Designing a minibinder against a streptococcal helix-turn-helix protein

The binder covers a largely helical surface, with short flanking loops, on a helix-turn-helix domain-containing protein from Streptococcus. Exposed hydrophobic side chains lie there among acidic and basic ones. All structures and outcomes here are computed predictions, with nothing measured in the lab.

Target sequence: MQDNYTTKGKHLTIDSRRLIERWKKGKSNREIASLLGKDPQTIYTEIKRGTVRKCLGKGRFKEVYSADYAQQSYENNRKRSVKKSRL

Starting binder, 94 residues: MSEAVEKEAKRVSEIFMNMKESLLREINSLRRELEREGSEEAARRYRAYSRILRRAIILANAFMERKERGEIDEEELKRTLREIEEIEEEIRAQ

In silico complex, binder last:
């Protein structure tokens, strides 16, 4: 079934990444995709890229989506792509 | 963007977020009702709220993209708030 809420492009703003960070605490990836008007696969890929392991102490860890980490990773990859194409 | 415009733009973003969350809650409630037995009125409201949510998503995404590019000014804030009022009126009419 086609998602009528999907917008074009896979670009995610920092604001949308902050929304993902907040919503991941209680919403499914499908719900987050619907609220952002993105393909569910786009959200799945973004969450995989932006998830980090956070130490809870006593050898326990959990995976947490970080908007700042995801945004920085995106910006770092973009800078390398622009520099490479200019050379 | 001035500091005052940036503060108001952040407030507008929160309004869109709250509006979208509220619409999704209503849509999910109606979907559960329709999965059990539902009614023609529940189906009508489901379609109406879904259409309204799509409009809110499109407007919010456009606003967030312009905000990221630093392209929001006071005139755009006023236009966006008027559009939000129109959406809120449409929600109340359901």

At the start, binder helix 1 lies against target L19, R22, W23, K27, E31 and L35, while helix 2 reaches target Y5, T13 to D15, L19, L35 and L36. Every change is made to the binder, and each step is compared with the parent sequence, the best design so far.

Step 1. What happens with S13I and M17A, both in helix 1? Prediction: binding is greatly reduced. In the parent, binder S13 only grazes target D15, while M17 packs against target L19, R22 and W23. The variant has no reliable pose. Losing methionine's hydrophobic bulk may matter, but the two changes are not separated.

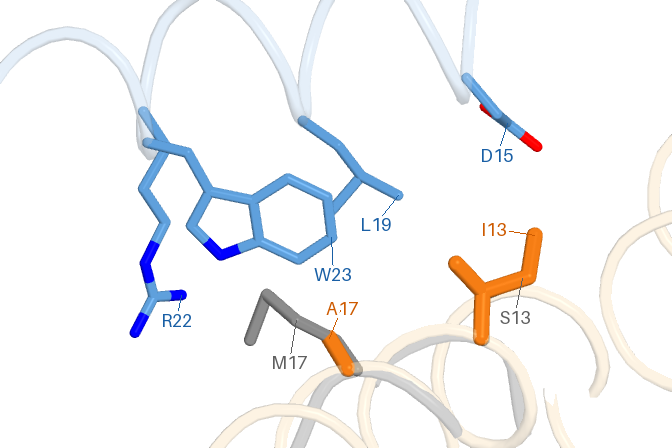
S13I and M17A overlaid on the parent's pose near target D15, L19, R22 and W23, with old side chains gray, new ones orange and target residues blue. In every panel, a dashed line is a polar contact in that particular model; the text counts only contacts that most of the models share.

Step 2. What if M17A is paired with I57A in helix 2? Prediction: the variant ranks far lower, and its placement is uncertain. Binder I57 rests on target Y5 and L35, so this pair trims hydrophobic side chains from both contacting helices, perhaps leaving too little to anchor them.

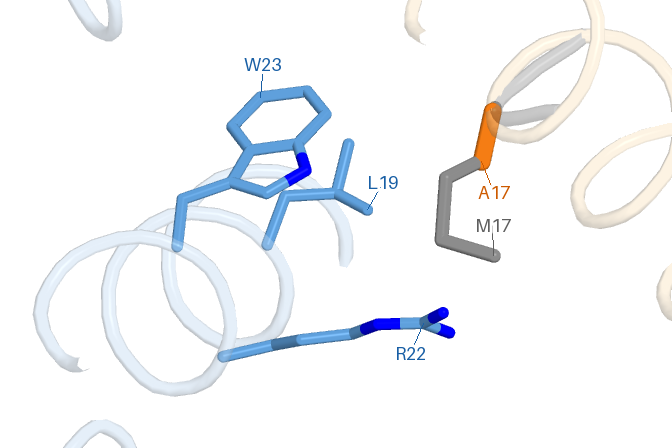
M17A overlaid on the parent's pose beside target L19, R22 and W23.

Step 3. How does M17A fare with K20L, one turn along helix 1? Prediction: binding is improved, and this becomes the parent sequence. Binder A17 only brushes target L19, R22 and W23. Position 20 trades a hydrogen bond to the backbone of target L35 for leucine packing on target W23. Binder N18 gains a hydrogen bond, and E21 a salt bridge, to target R22. Leucine may replace some lost packing while alanine leaves room around the arginine, though neither change is tested alone.

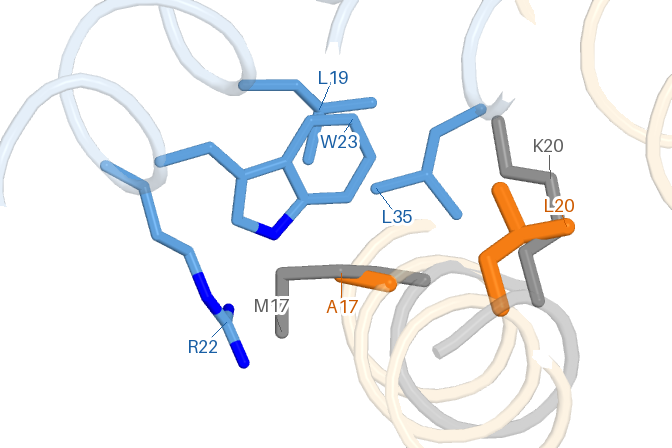
M17A and K20L with target L19, R22, W23 and L35.

Step 4. What do E14Y in helix 1 and K67E in helix 2 do? Prediction: the modelled interface deteriorates sharply, leaving no dependable pose. Binder E14 forms a salt bridge with target R22, and binder K67 with target D15. Tyrosine removes one charge pairing, and glutamate would probably make the other repulsive.

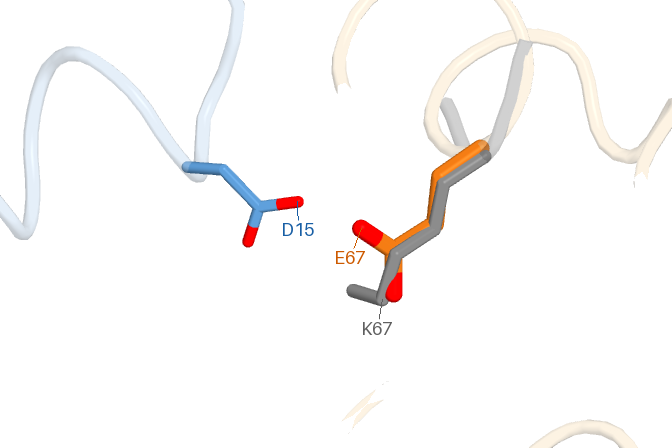
K67E overlaid on the parent's pose beside target D15.

Step 5. What about L20Y with K67R? Prediction: binding is greatly reduced, and the binder cannot be placed with confidence. Arginine keeps the positive charge that pairs with target D15, so suspicion falls more on the bulky tyrosine replacing binder L20 against target W23. Either change could still be responsible.

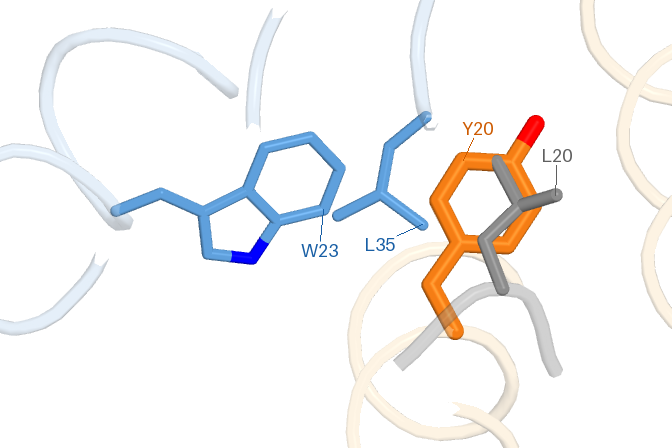
L20Y with target W23 and L35.

Step 6. What follows from A17S in helix 1 and I58L in helix 2? Prediction: the design ranks lower. Binder S17 forms a hydrogen bond to target R22, which alanine only brushes, and position 58 has no lasting target contact with either side chain. The contacts do not explain the drop, and an added hydrogen bond is no guarantee of a gain.

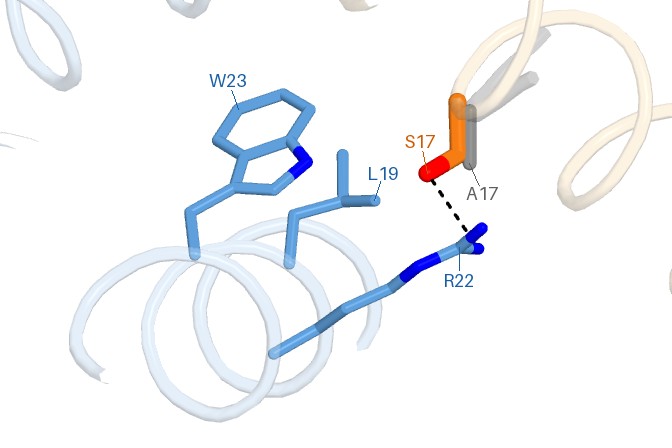
A17S with target L19, R22 and W23.

Step 7. What if the same positions take arginine, as A17R and I58R? Prediction: the variant ranks far lower, with no trustworthy pose. Binder R17 would bring a long, positive side chain close to target R22, a plausible source of crowding and repulsion. Binder I58 has no regular target contact to lose.

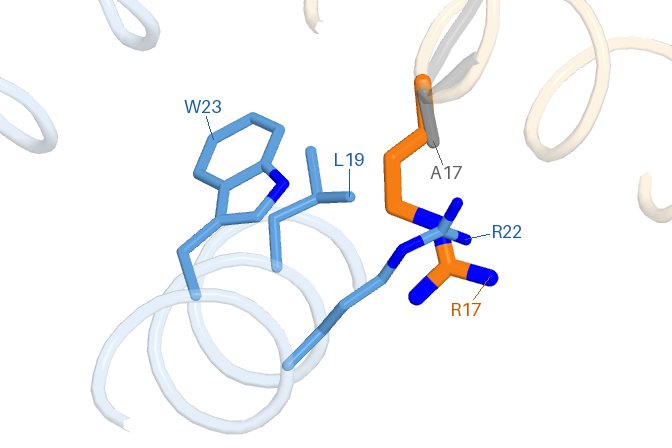
A17R overlaid on the parent's pose beside target L19, R22 and W23.

Step 8. How do E14D and K67Y compare with the parent? Prediction: the modelled interface deteriorates severely, and no clear pose emerges. Aspartate at binder position 14 keeps its charge but may be too short to reach target R22. Tyrosine at 67 cannot form the salt bridge with target D15. As in step 4, both pairings are disturbed together, so their separate importance is unknown.

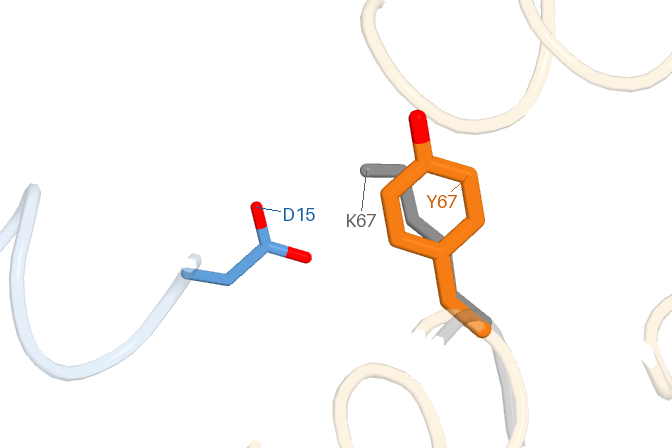
K67Y overlaid on the parent's pose beside target D15.

Step 9. What comes of I57A in helix 2 with K78R in helix 3? Prediction: binding is improved, and both changes are carried forward. Binder I57 packs on target L35, whereas alanine lightly touches target S34 through G37. Position 78 stays out of steady contact. A smaller side chain may let helix 2 settle against the end of the target helix, although K78R could contribute. I57A also appears in step 2, so its effect seems to depend on the surrounding sequence.

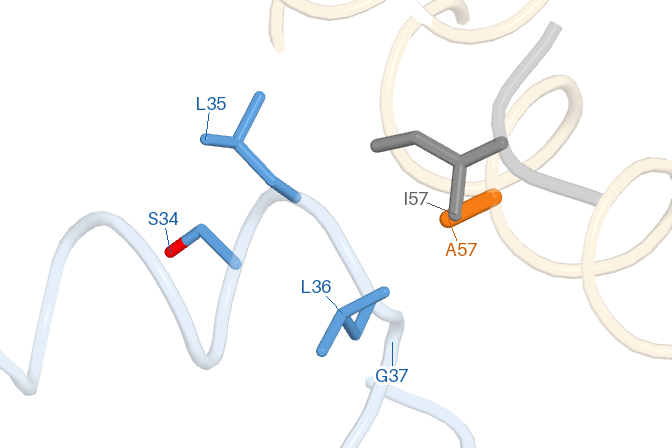
I57A with target S34, L35, L36 and G37.

Step 10. What is the effect of E21Q in helix 1 and N61W in helix 2? Prediction: binding is greatly reduced, without a reliable pose. Binder E21 forms a salt bridge with target R22 and both packs against and hydrogen-bonds to target W23. Binder N61 hydrogen-bonds to the backbone of target L36. Glutamine gives up the charge, and tryptophan may be too large to fit beside that backbone.

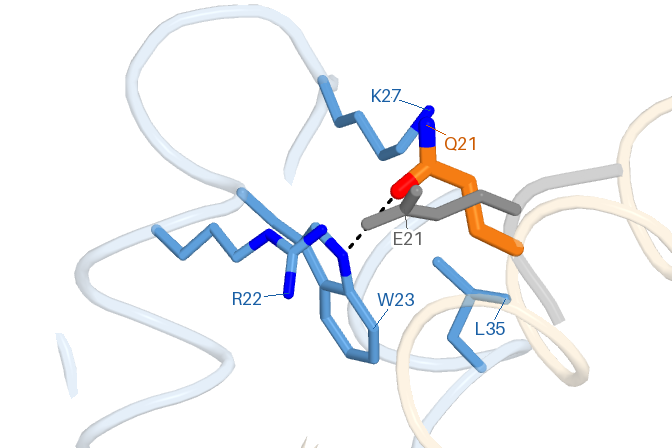
E21Q with target R22, W23, K27 and L35.

Step 11. Where does L20Y with L53G in helix 2 rank? Prediction: far lower, with the binder's position unresolved. In this parent, binder L20 lightly touches target W23 and L35, and L53 packs on target S34. Glycine removes that packing and tends to weaken helices. Both L20Y variants rank far lower, suggesting that the ring fits poorly, though each carries a second change.

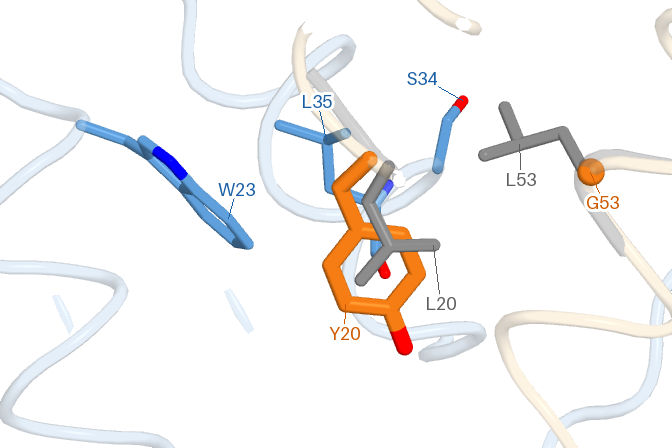
L20Y and L53G overlaid on the parent's pose near target W23, S34 and L35.

Step 12. What do N28D in helix 1 and E65L in helix 2 bring? Prediction: the modelled interface deteriorates markedly. Binder N28 hydrogen-bonds to target E31, and aspartate instead puts a negative charge beside that glutamate. Binder E65 only skims target T13 and K38, while leucine packs on T13. Repulsion probably outweighs any benefit from the new packing.

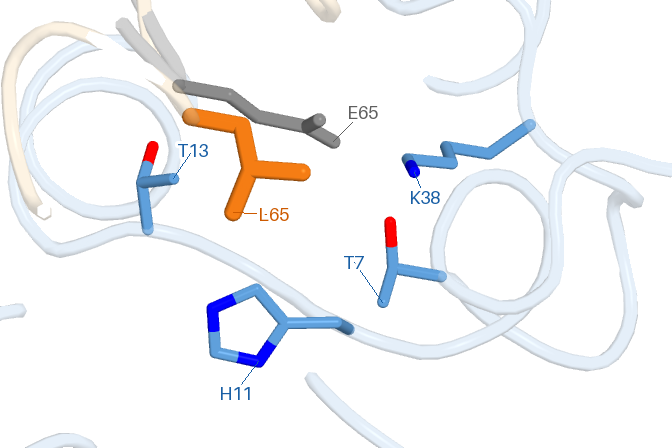
E65L with target T7, H11, T13 and K38.

Step 13. What does I58R do alone? Prediction: the design ranks higher and becomes the parent sequence. Neither side chain at this helix 2 position keeps a steady contact with the target, so the contacts leave the gain unexplained. The result points to A17R as the likelier problem in step 7, although the parent has changed since then.

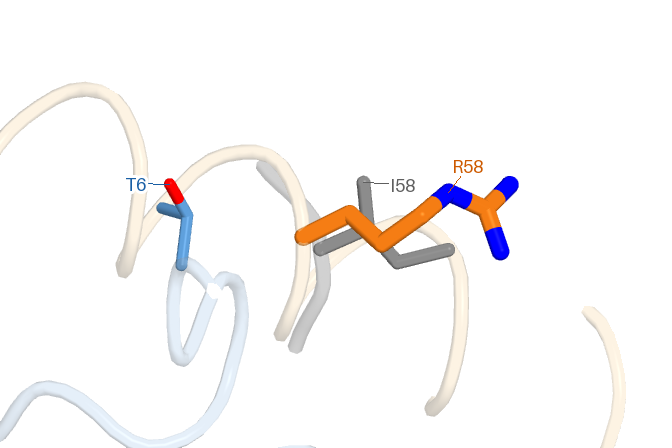
I58R with target T6.

Step 14. And L24Y alone, in helix 1? Prediction: binding is reduced. Binder L24 packs on target K27, E31 and L35. Tyrosine keeps the last two and hydrogen-bonds to E31, but loses K27. Binder E65 gains packing on target T13, while N28 loses its hydrogen bond to target E31 and M64 its packing on target L19. The larger ring seems to disturb more than it adds.

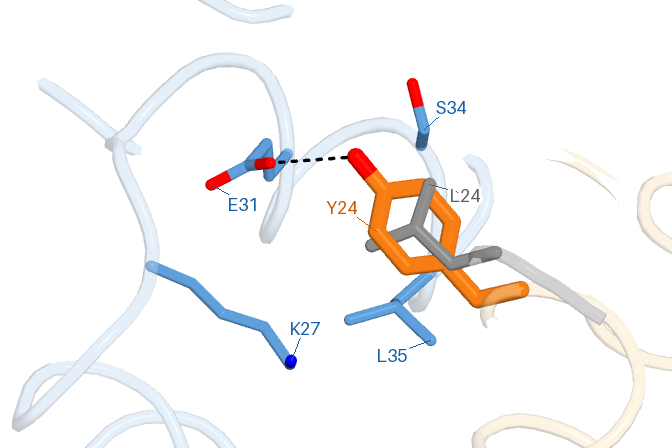
L24Y with target K27, E31, S34 and L35.

Step 15. How do A57L and M64Y, both in helix 2, fare? Prediction: the variant ranks lower. Binder L57 packs on target L35, and Y64 keeps methionine's contacts with target D15 and L19 but not S16. The pose shifts: binder S13 hydrogen-bonds to target D15, L20 packs on target L19, and L24 moves from target E31 to W23. Binder E21 loses its hydrogen bond and packing with W23. Added bulk on helix 2 may be displacing helix 1.

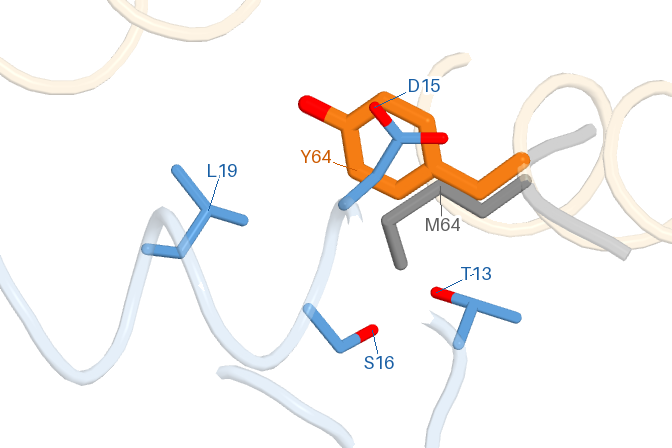
M64Y with target T13, D15, S16 and L19.

Step 16. What happens with E3P and S13I in helix 1? Prediction: the modelled interface improves, and both changes are kept. Position 3, near the binder's N-terminus, makes no steady contact before or after. Binder I13 packs on target D15, which serine does not consistently reach, and K67 now packs there too. This packing may support K67's salt bridge, but a role for proline cannot be excluded. Unlike in step 1, S13I here joins a parent that has L20.

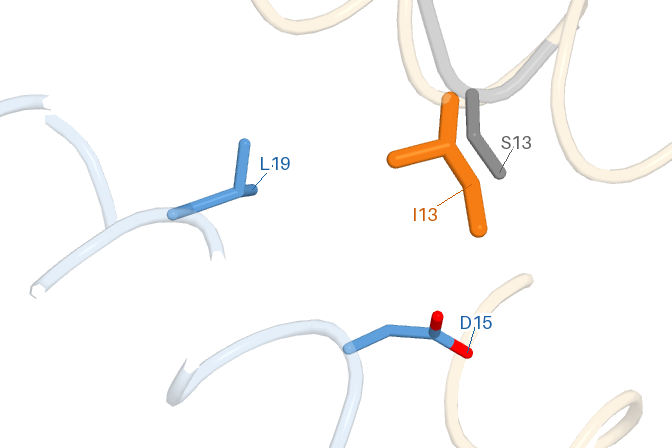
S13I with target D15 and L19.

Step 17. What about E21D with A57Q? Prediction: binding is essentially unchanged, and the parent stays. Binder D21 gives up target R22 and W23 for a salt bridge with target K27. Binder Q57 replaces alanine's light touch with a hydrogen bond to the backbone of target S34 and packing on L36 and G37. Binder L24 moves from target K27 to S34, and R25 nears the like-charged K27. Binder N28 loses target E31, and L53 loses target S34. Gains and losses appear to cancel.

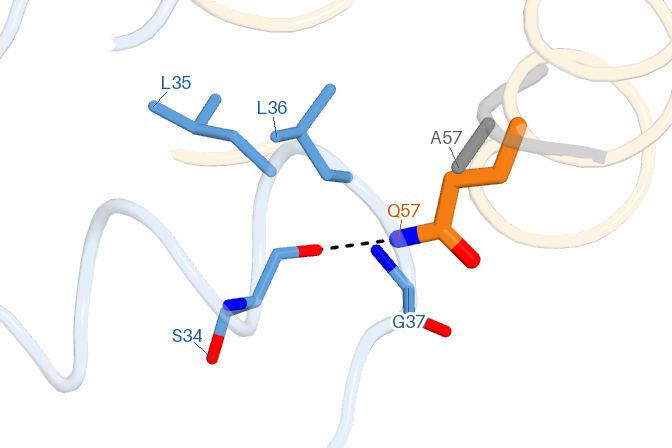
A57Q with target S34, L35, L36 and G37.

The best design comes from step 16 and carries E3P, S13I, M17A, K20L, I57A, I58R and K78R. It ranks far higher than the start, and its interface is predicted with confidence.

Final binder: MSPAVEKEAKRVIEIFANMLESLLREINSLRRELEREGSEEAARRYRAYSRILRRAARLANAFMERKERGEIDEEELRRTLREIEEIEEEIRAQ

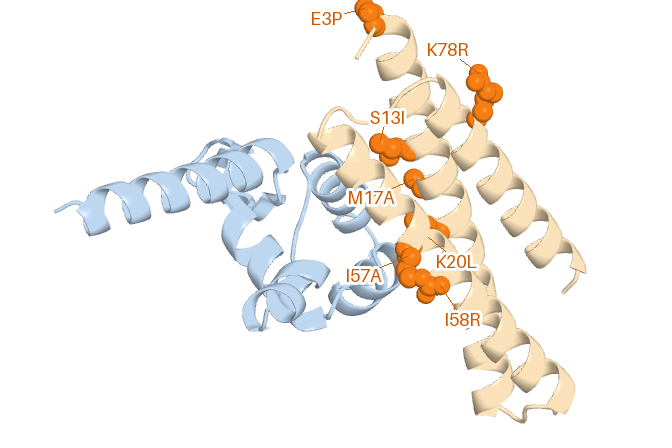
The final complex, with the target pale blue, the binder pale orange and side chains that differ from the start as orange spheres.

What does this target want from a binder? On helix 1, the predictions favor acidic E14 and E21 and polar N18 around target R22, with E21 also engaging target W23. They favor alanine at 17 together with leucine at 20, leucine at 24 against target K27, E31 and L35, and a neutral hydrogen-bonding residue at 28 beside target E31.

Around target D15, the favored binder residues are isoleucine at 13, flexible methionine at 64 and lysine at 67. Elsewhere on helix 2, L53 packs on target S34, N61 hydrogen-bonds to the backbone of target L36, and E68 meets target H11 and T13. Alanine suits position 57, and glutamine appears tolerated alongside E21D. Arginine is favored at 58 for reasons the contacts do not reveal.

The predictions argue against placing like charges beside target D15, R22 or E31, and against aromatic rings at binder positions 14, 20, 24, 61, 64 and 67. Of these warnings, only tyrosine at 24 is tested alone, and the rest are inferred from paired changes.